Q: The target is a putative thioesterase domain-containing protein: MNPETLQDFLHTHIPATALLDLSVLETTADQTVLFAPHAPNRNHKNTAFGGSIALAATVGGWATVYLHCPESDGNIVIQEGTTRYLRPARGDLTIITRSPPAEEWQKLKTMFERHKKGKIALQTEIYSENELAAVFDGRFVVLG

The starting design is an 83-residue minibinder: SRDRERVESRLSVLEIHGQAAKRQAAQLQMSEGVKQAVAEVQRQLASTRRKAEAGDDPKPLLEELEGILEELLALEAEIKRAQ

Co-folded model of the target and the binder:
């Protein structure tokens, strides 16, 4: 699925992504990358709003599962997410979710086939001004 | 080191944006001049990455990356105006 198609899908089915002006920069097997402009995602101190960072990271993880596990048919939910805010983000956000090793996808798919439920842990890095600003750890569940 | 970590962070982010700019310029059928400028940014990033992998001093590499960033931002603005 190319970035433009995924972006349109996200905006249609998760309208909050459109309200935050999230866009998709990359949808390769190695990583899924989103972008969030600063202006709609800023707080009262003109840094990125922590909620927008967490939302963008959650969407990054969700989209990564969606791209790697199309058999889920989009029945993907986040079970747990933790955001560590390392420094103020004063610019646009680049949201990078790297694929874990292929073995983790195979474990997920095997469990989903056998039990109609699978889980995977993904980590998302959030960069602003080309510096790492936050790290998000998410546990995603695929349901049959 | 901290400077080497910064080089890697900036390379990773700039490579992502450079690849996105290449795809967008092609999709929008932008001028050959724009496409060549994006390709030149990508060649510069590849050169800087090879230097980082060779263990070169990170401080000059951070300066190279700042120049590349300025060029890419100008191209991204031009691409955005075409959208």
């Amino acid at each position: 699925m190319n970035p433009e198609t995924l972006q349109d899908f996200l905006h249609t089915h998760i309208p909050a992504t459109a309200l935050l002006d999230l866009s998709v920069l990359e949808t390769t097997a190695d990583q899924t990358v989103l972008f969030a402009p600063h202006a709609p995602n800023r707080n009262h101190k003109n840094t990125a709003f922590g909620g927008s960072i967490a939302l963008a990271a959650t969407v990054g993880g969700w989209a990564t599962v969606y791209l790697h596990c199309p058999e889920s048919d989009g029945n993907i939910v986040i079970q747990e997410g933790t955001t560590r805010y390392l420094r103020p983000a004063r610019g646009d956000l680049t949201i990078i979710t790297r694929s874990p090793p292929a073995e983790e996808w195979q474990k997920l798919k095997t469990m989903f086939e056998r039990h109609k439920k699978g889980k995977i842990a993904l980590q998302t890095e959030i960069y602003s001004e080309n510096e790492l600003a936050a790290v998000f750890d998410g546990r995603f569940v695929v349901l049959g | 080191s901290r400077d080497r970590e910064r080089v890697e962070s900036r390379l990773s982010v700039l490579e992502i944006h450079g690849q996105a700019a290449k795809r967008q310029a092609a999709q929008l059928q932008m001028s050959e001049g724009v496409k060549q400028a994006v390709a030149e940014v990508q060649r510069q990033l590849a050169s800087t990455r090879r230097k980082a992998e060779a263990g070169d001093d990170p401080k000059p590499l951070l300066e190279e990356l700042e120049g590349i960033l300025e060029e890419l931002l100008a191209l991204e603005a031009e691409i955005k105006r075409a959208q």

Where do they meet?

A: The binder's first helix lies across target strands bearing L25, V33, F35, T94, I96, Y127 and E131, with the target's loop residue N130 to one side and its helical P3 and E4 toward one end. All structures and binding outcomes here are computed, not measured. Each trial alters the parent, the best design so far.

Q: Binder R23 rests against target P3, forms a salt bridge with E4 and hydrogen-bonds to the L25 backbone. Does R23L reduce affinity?

A: Yes, predicted affinity falls sharply, and no reliable pose emerges. Leucine can make neither polar contact, which probably explains the loss.

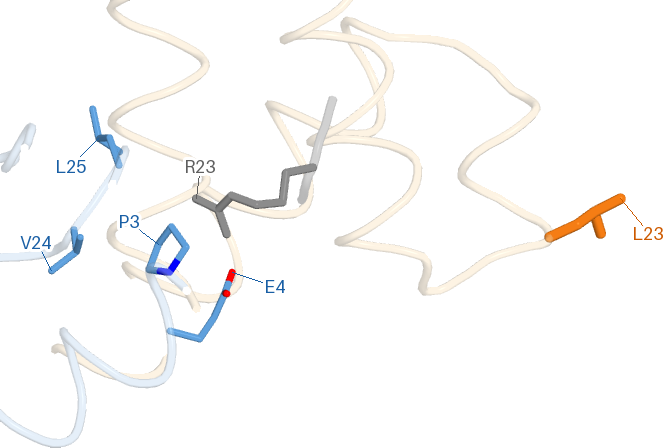
R23L overlaid on the parent's pose near target P3, E4 and L25, with the old side chain gray, the new orange and target residues blue. Each close-up shows one of several predicted models, with close polar atoms joined by dashes; the discussion ignores those that don't recur across predictions.

Q: Does R23K, at that same position, disrupt association?

A: Yes, modelled association weakens. K23 finds no lasting partner, and binder H17 and A20 lose their packing against target L25. Positive charge alone seems insufficient without arginine's reach and branched hydrogen-bonding tip.

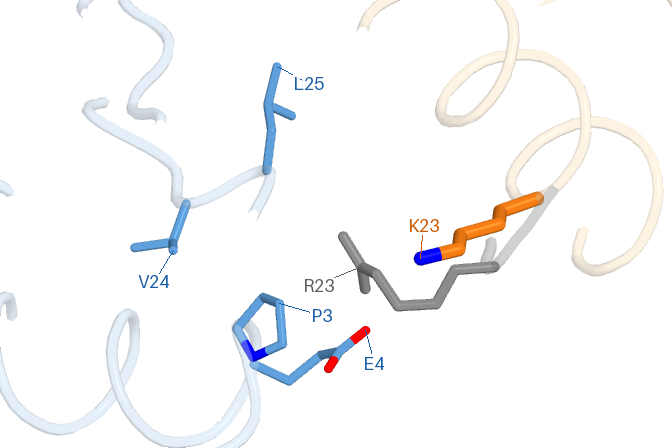
R23K beside target P3, E4, V24 and L25.

Q: Binder R10 lies against target N130 and pairs with E131. What is the expected outcome of R10A?

A: Probably improved binding, and this becomes the parent. A10 still touches target N130, while binder R2 picks up a salt bridge to E131. A small side chain may fit more easily against this loop.

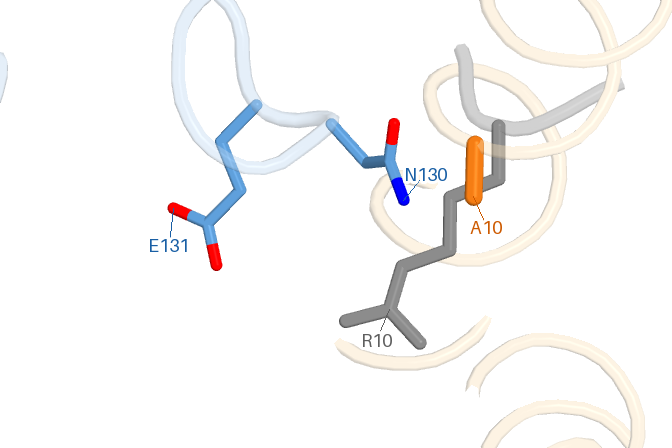
R10A beside target N130 and E131.

Q: Binder L14 only grazes target N130. Does L14A leave binding intact?

A: No, predicted binding is badly impaired, with no dependable pose. That faint contact doesn't explain it; leucine might support the binder's own helical packing.

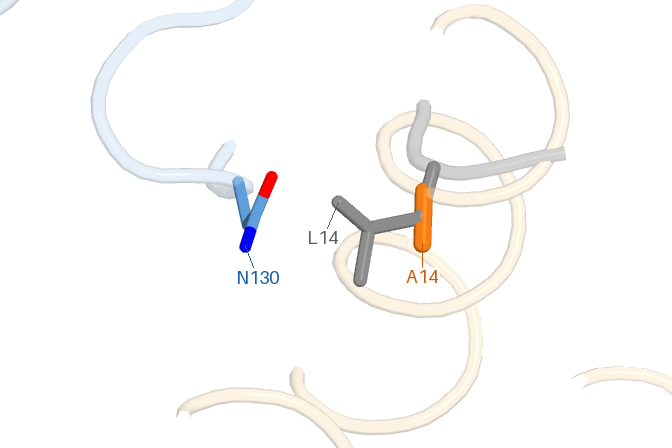
L14A overlaid on the parent's pose near target N130.

Q: Binder S9 touches target Y127, while binder Q19 has no regular partner. Should I prioritize S9Q with Q19R?

A: Yes, predicted binding rises, and both changes are kept. Q9 stays against target Y127, and R19 forms a salt bridge with target E26. Binder V13 gains packing against target T94, binder L14 against target N130, and binder Q27 hydrogen-bonds to target E4, though binder R2 loses its bridge. The new charge pair plausibly helps, but this trial cannot divide the credit.

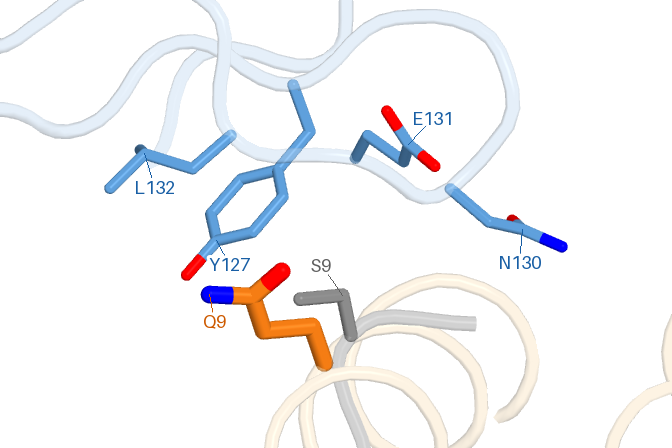
S9Q beside target Y127, N130, E131 and L132.

Q: Binder R2 sits near the like-charged target R87, and binder R23 holds target P3, E4 and L25. Is complex formation favoured or disfavoured by R2D with R23V?

A: Strongly disfavoured in the prediction, which cannot place the binder with confidence. Losing R23 is the likely cause, given the earlier single changes, and the effect of D2 remains unknown.

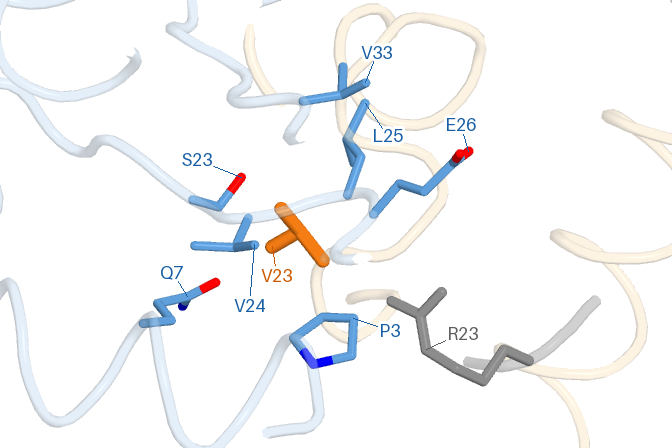
R23V overlaid on the parent's pose near target P3, V24, L25 and E26.

Q: Binder V13 contacts target T94 and Y127, and binder I16 nestles among target L25, V33 and I96. Does V13S with I16Q reduce affinity?

A: Yes, computed affinity drops steeply, leaving no convincing pose. Polar side chains probably suit this largely hydrophobic surface poorly, although either change could dominate.

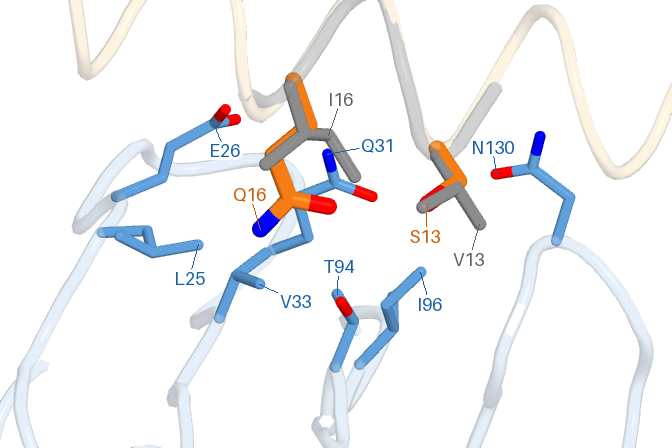
V13S and I16Q overlaid on the parent's pose near target L25, V33, T94 and I96.

Q: Binder S12 has no consistent target contact. Does S12E disrupt association?

A: No, predicted association is about the same, and the parent stays. E12 forms a salt bridge with target R98, but at the interface rim such a pair may barely repay the cost of displacing water.

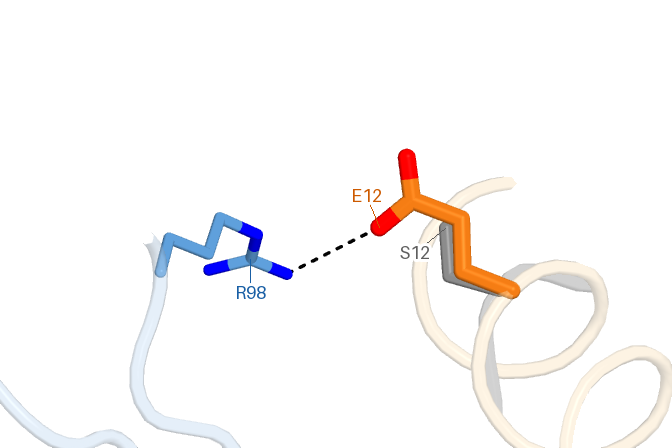
S12E beside target R98.

Q: L69, on the binder's third helix, just brushes target N130. What should I expect from L69S?

A: Much better predicted binding, making this the parent. S69 hydrogen-bonds to target N130, so a small hydroxyl seems to suit that amide better than leucine does. Binder R2 also regains its bridge to target E131, and binder Q9 now packs against target L132 and hydrogen-bonds to its backbone.

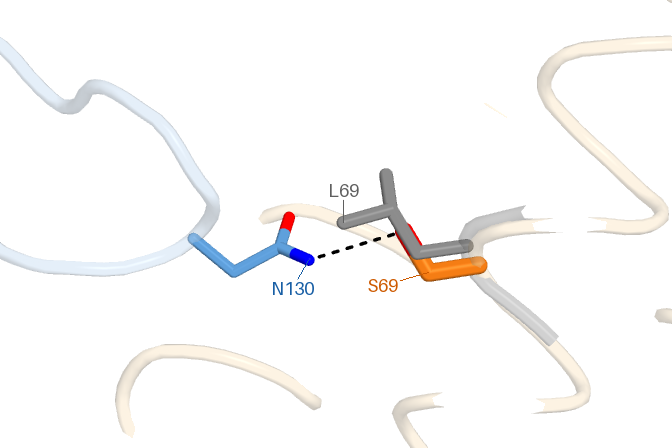
L69S beside target N130.

Q: Binder H17 lies against target L25 and F35 and hydrogen-bonds to T94. Does binding stay intact with H17S plus R23M, which replaces the arginine at target P3, E4 and L25?

A: No, modelled binding suffers greatly. S17 only skims target N130, and M23 has no stable contact. The binder shifts, its R2 and R6 losing their bridges to target E131 as its K80 pairs with target D92. Removing two anchors together probably lets the helix slip.

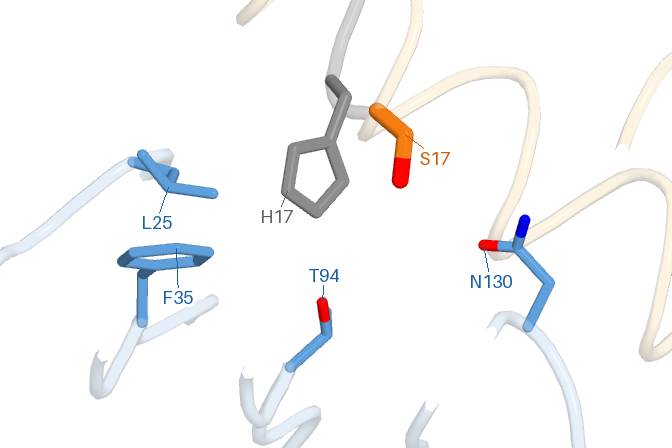
H17S with target L25, F35, T94 and N130.

Q: Binder R2 now bridges to target E131 near R87, and binder R23 retains its usual partners. Should I prioritize R2A with R23E?

A: No, predicted binding falls. Neither new residue holds a contact. Binder Q9 loses its packing against target L132, binder A10 its backbone hydrogen bond with target N130, and binder Q27 its bond to target E4. Glutamate cannot replace arginine's pairing with E4, a likely cause, though R2A may contribute.

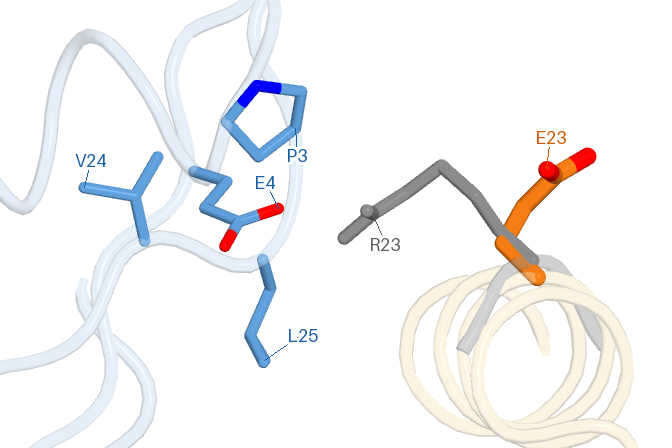
R23E beside target P3, E4, V24 and L25.

Q: Binder Q27 hydrogen-bonds to target E4. Does Q27A favour or disfavour complex formation?

A: Neither, as predicted binding hardly moves, and the parent stays. A27 makes no steady contact, suggesting that this peripheral bond is dispensable.

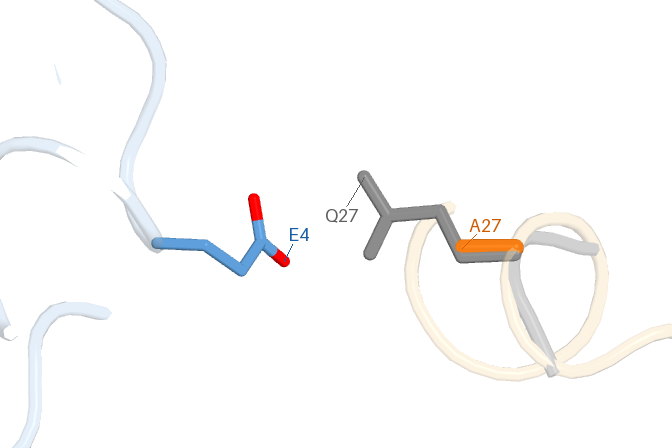
Q27A beside target E4.

Q: Binder L14 rests on target N130, and binder H17 meets target L25, F35 and T94. Does L14S with H17W reduce affinity?

A: Yes, expected affinity is far lower. W17 keeps histidine's contacts, but S14 scarcely reaches N130. Binder I16 and R23 both lose their hold on target L25. The L14A result makes shrinking position 14 suspect, though tryptophan's bulk could also displace the helix.

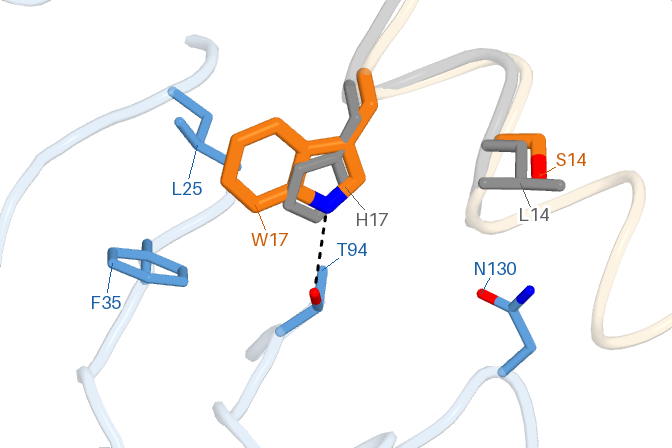
L14S and H17W with target L25, F35, T94 and N130.

Q: Binder R19 pairs with target E26, and binder R23 engages target P3, E4 and L25. Does R19Y with R23W disrupt association?

A: Yes, predicted association is severely disrupted, and the binder's placement becomes uncertain. Neutral aromatic rings cannot reproduce either salt bridge, which probably matters beside these acidic residues.

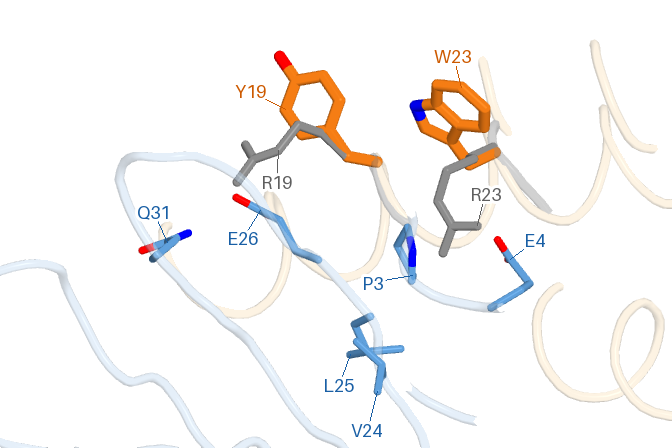
R19Y and R23W overlaid on the parent's pose near target P3, E4, L25 and E26.

Q: What is the expected outcome of R19Y alone, replacing only the partner of target E26?

A: Probably greatly diminished binding, again without a trustworthy pose. This change is damaging even with R23 present, perhaps through the lost charge, an awkwardly fitting ring, or both.

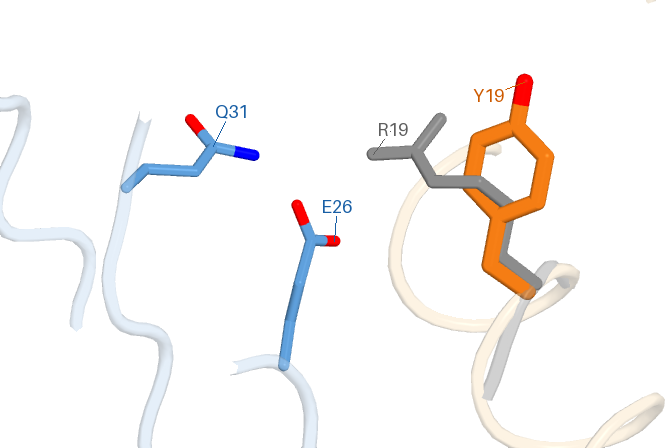
R19Y overlaid on the parent's pose near target E26 and Q31.

Q: Binder V13 fits among target T94, Y127 and N130. Does V13H leave binding intact?

A: No, computed binding is much worse. H13 touches the same residues and adds hydrogen bonds to T94 and N130, but binder I16 loses target L25 and binder R2 loses its bridge to target E131. The larger ring may wedge the helix out of position, outweighing those new bonds.

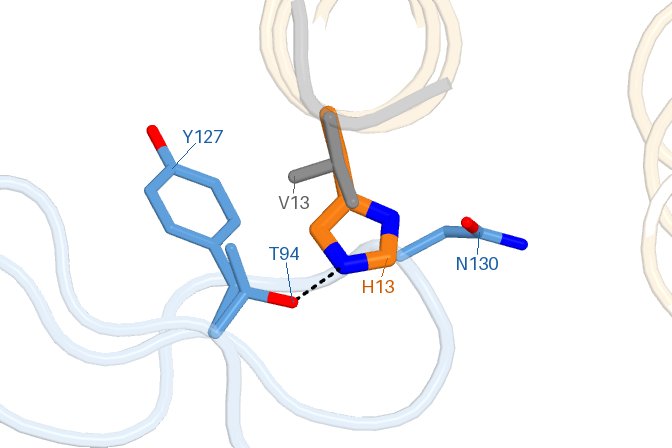
V13H among target T94, Y127 and N130.

Q: Returning to binder Q27 and its hydrogen bond with target E4, should I prioritize Q27E?

A: There is no particular reason to; predicted binding is about unchanged, and the parent stays. E27 sits near the like-charged E4, apparently tolerated because water can screen charges at this edge.

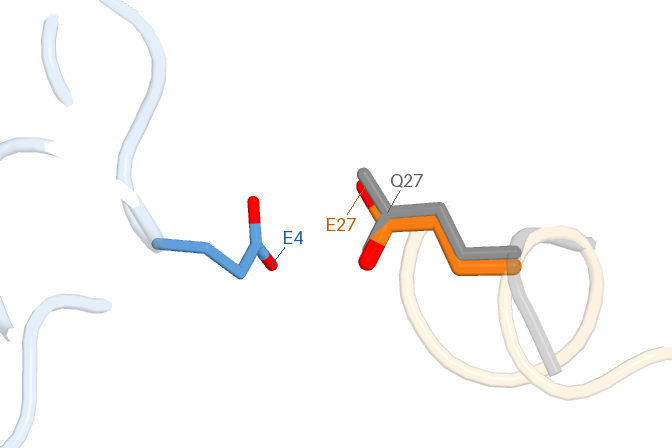
Q27E beside target E4.

Q: Which design comes out best?

A: The one carrying S9Q, R10A, Q19R and L69S, with a confidently modelled interface and far better predicted binding than the start: SRDRERVEQALSVLEIHGRAAKRQAAQLQMSEGVKQAVAEVQRQLASTRRKAEAGDDPKPLLEELEGISEELLALEAEIKRAQ

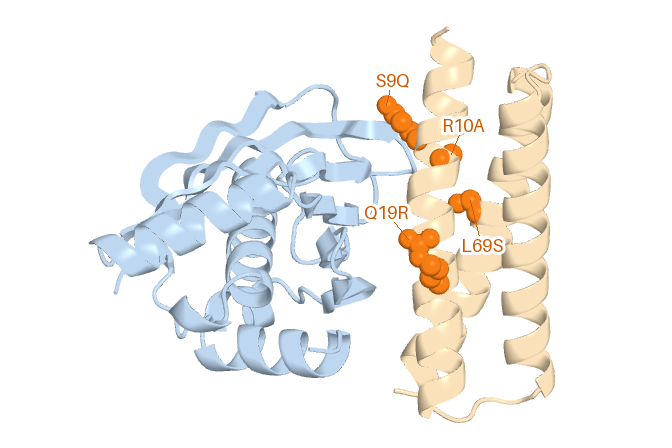
The final complex, with the target pale blue, the binder pale orange and side chains that differ from the start as orange spheres.

Q: What does this target want from a binder?

A: The predictions favour a hydrophobic centre on the first helix: compact V13 against target T94 and Y127, and I16 against target L25, V33 and I96. They favour keeping binder L14 and H17 alongside, although I16 and H17 are only ever changed in pairs. Arginines are preferred at binder positions 19 and 23, facing target E26 and E4; even lysine falls short at 23.

Near target N130, they favour small binder residues, alanine at 10 and hydrogen-bonding serine at 69. The best design also sets its Q9 against target Y127 and L132, and its R2 and R6 against target E131. Binder positions 12 and 27 tolerate the changes tried. The predictions argue against replacing either arginine at 19 or 23, shrinking L14, or making the centre polar or crowded, even when that adds hydrogen bonds.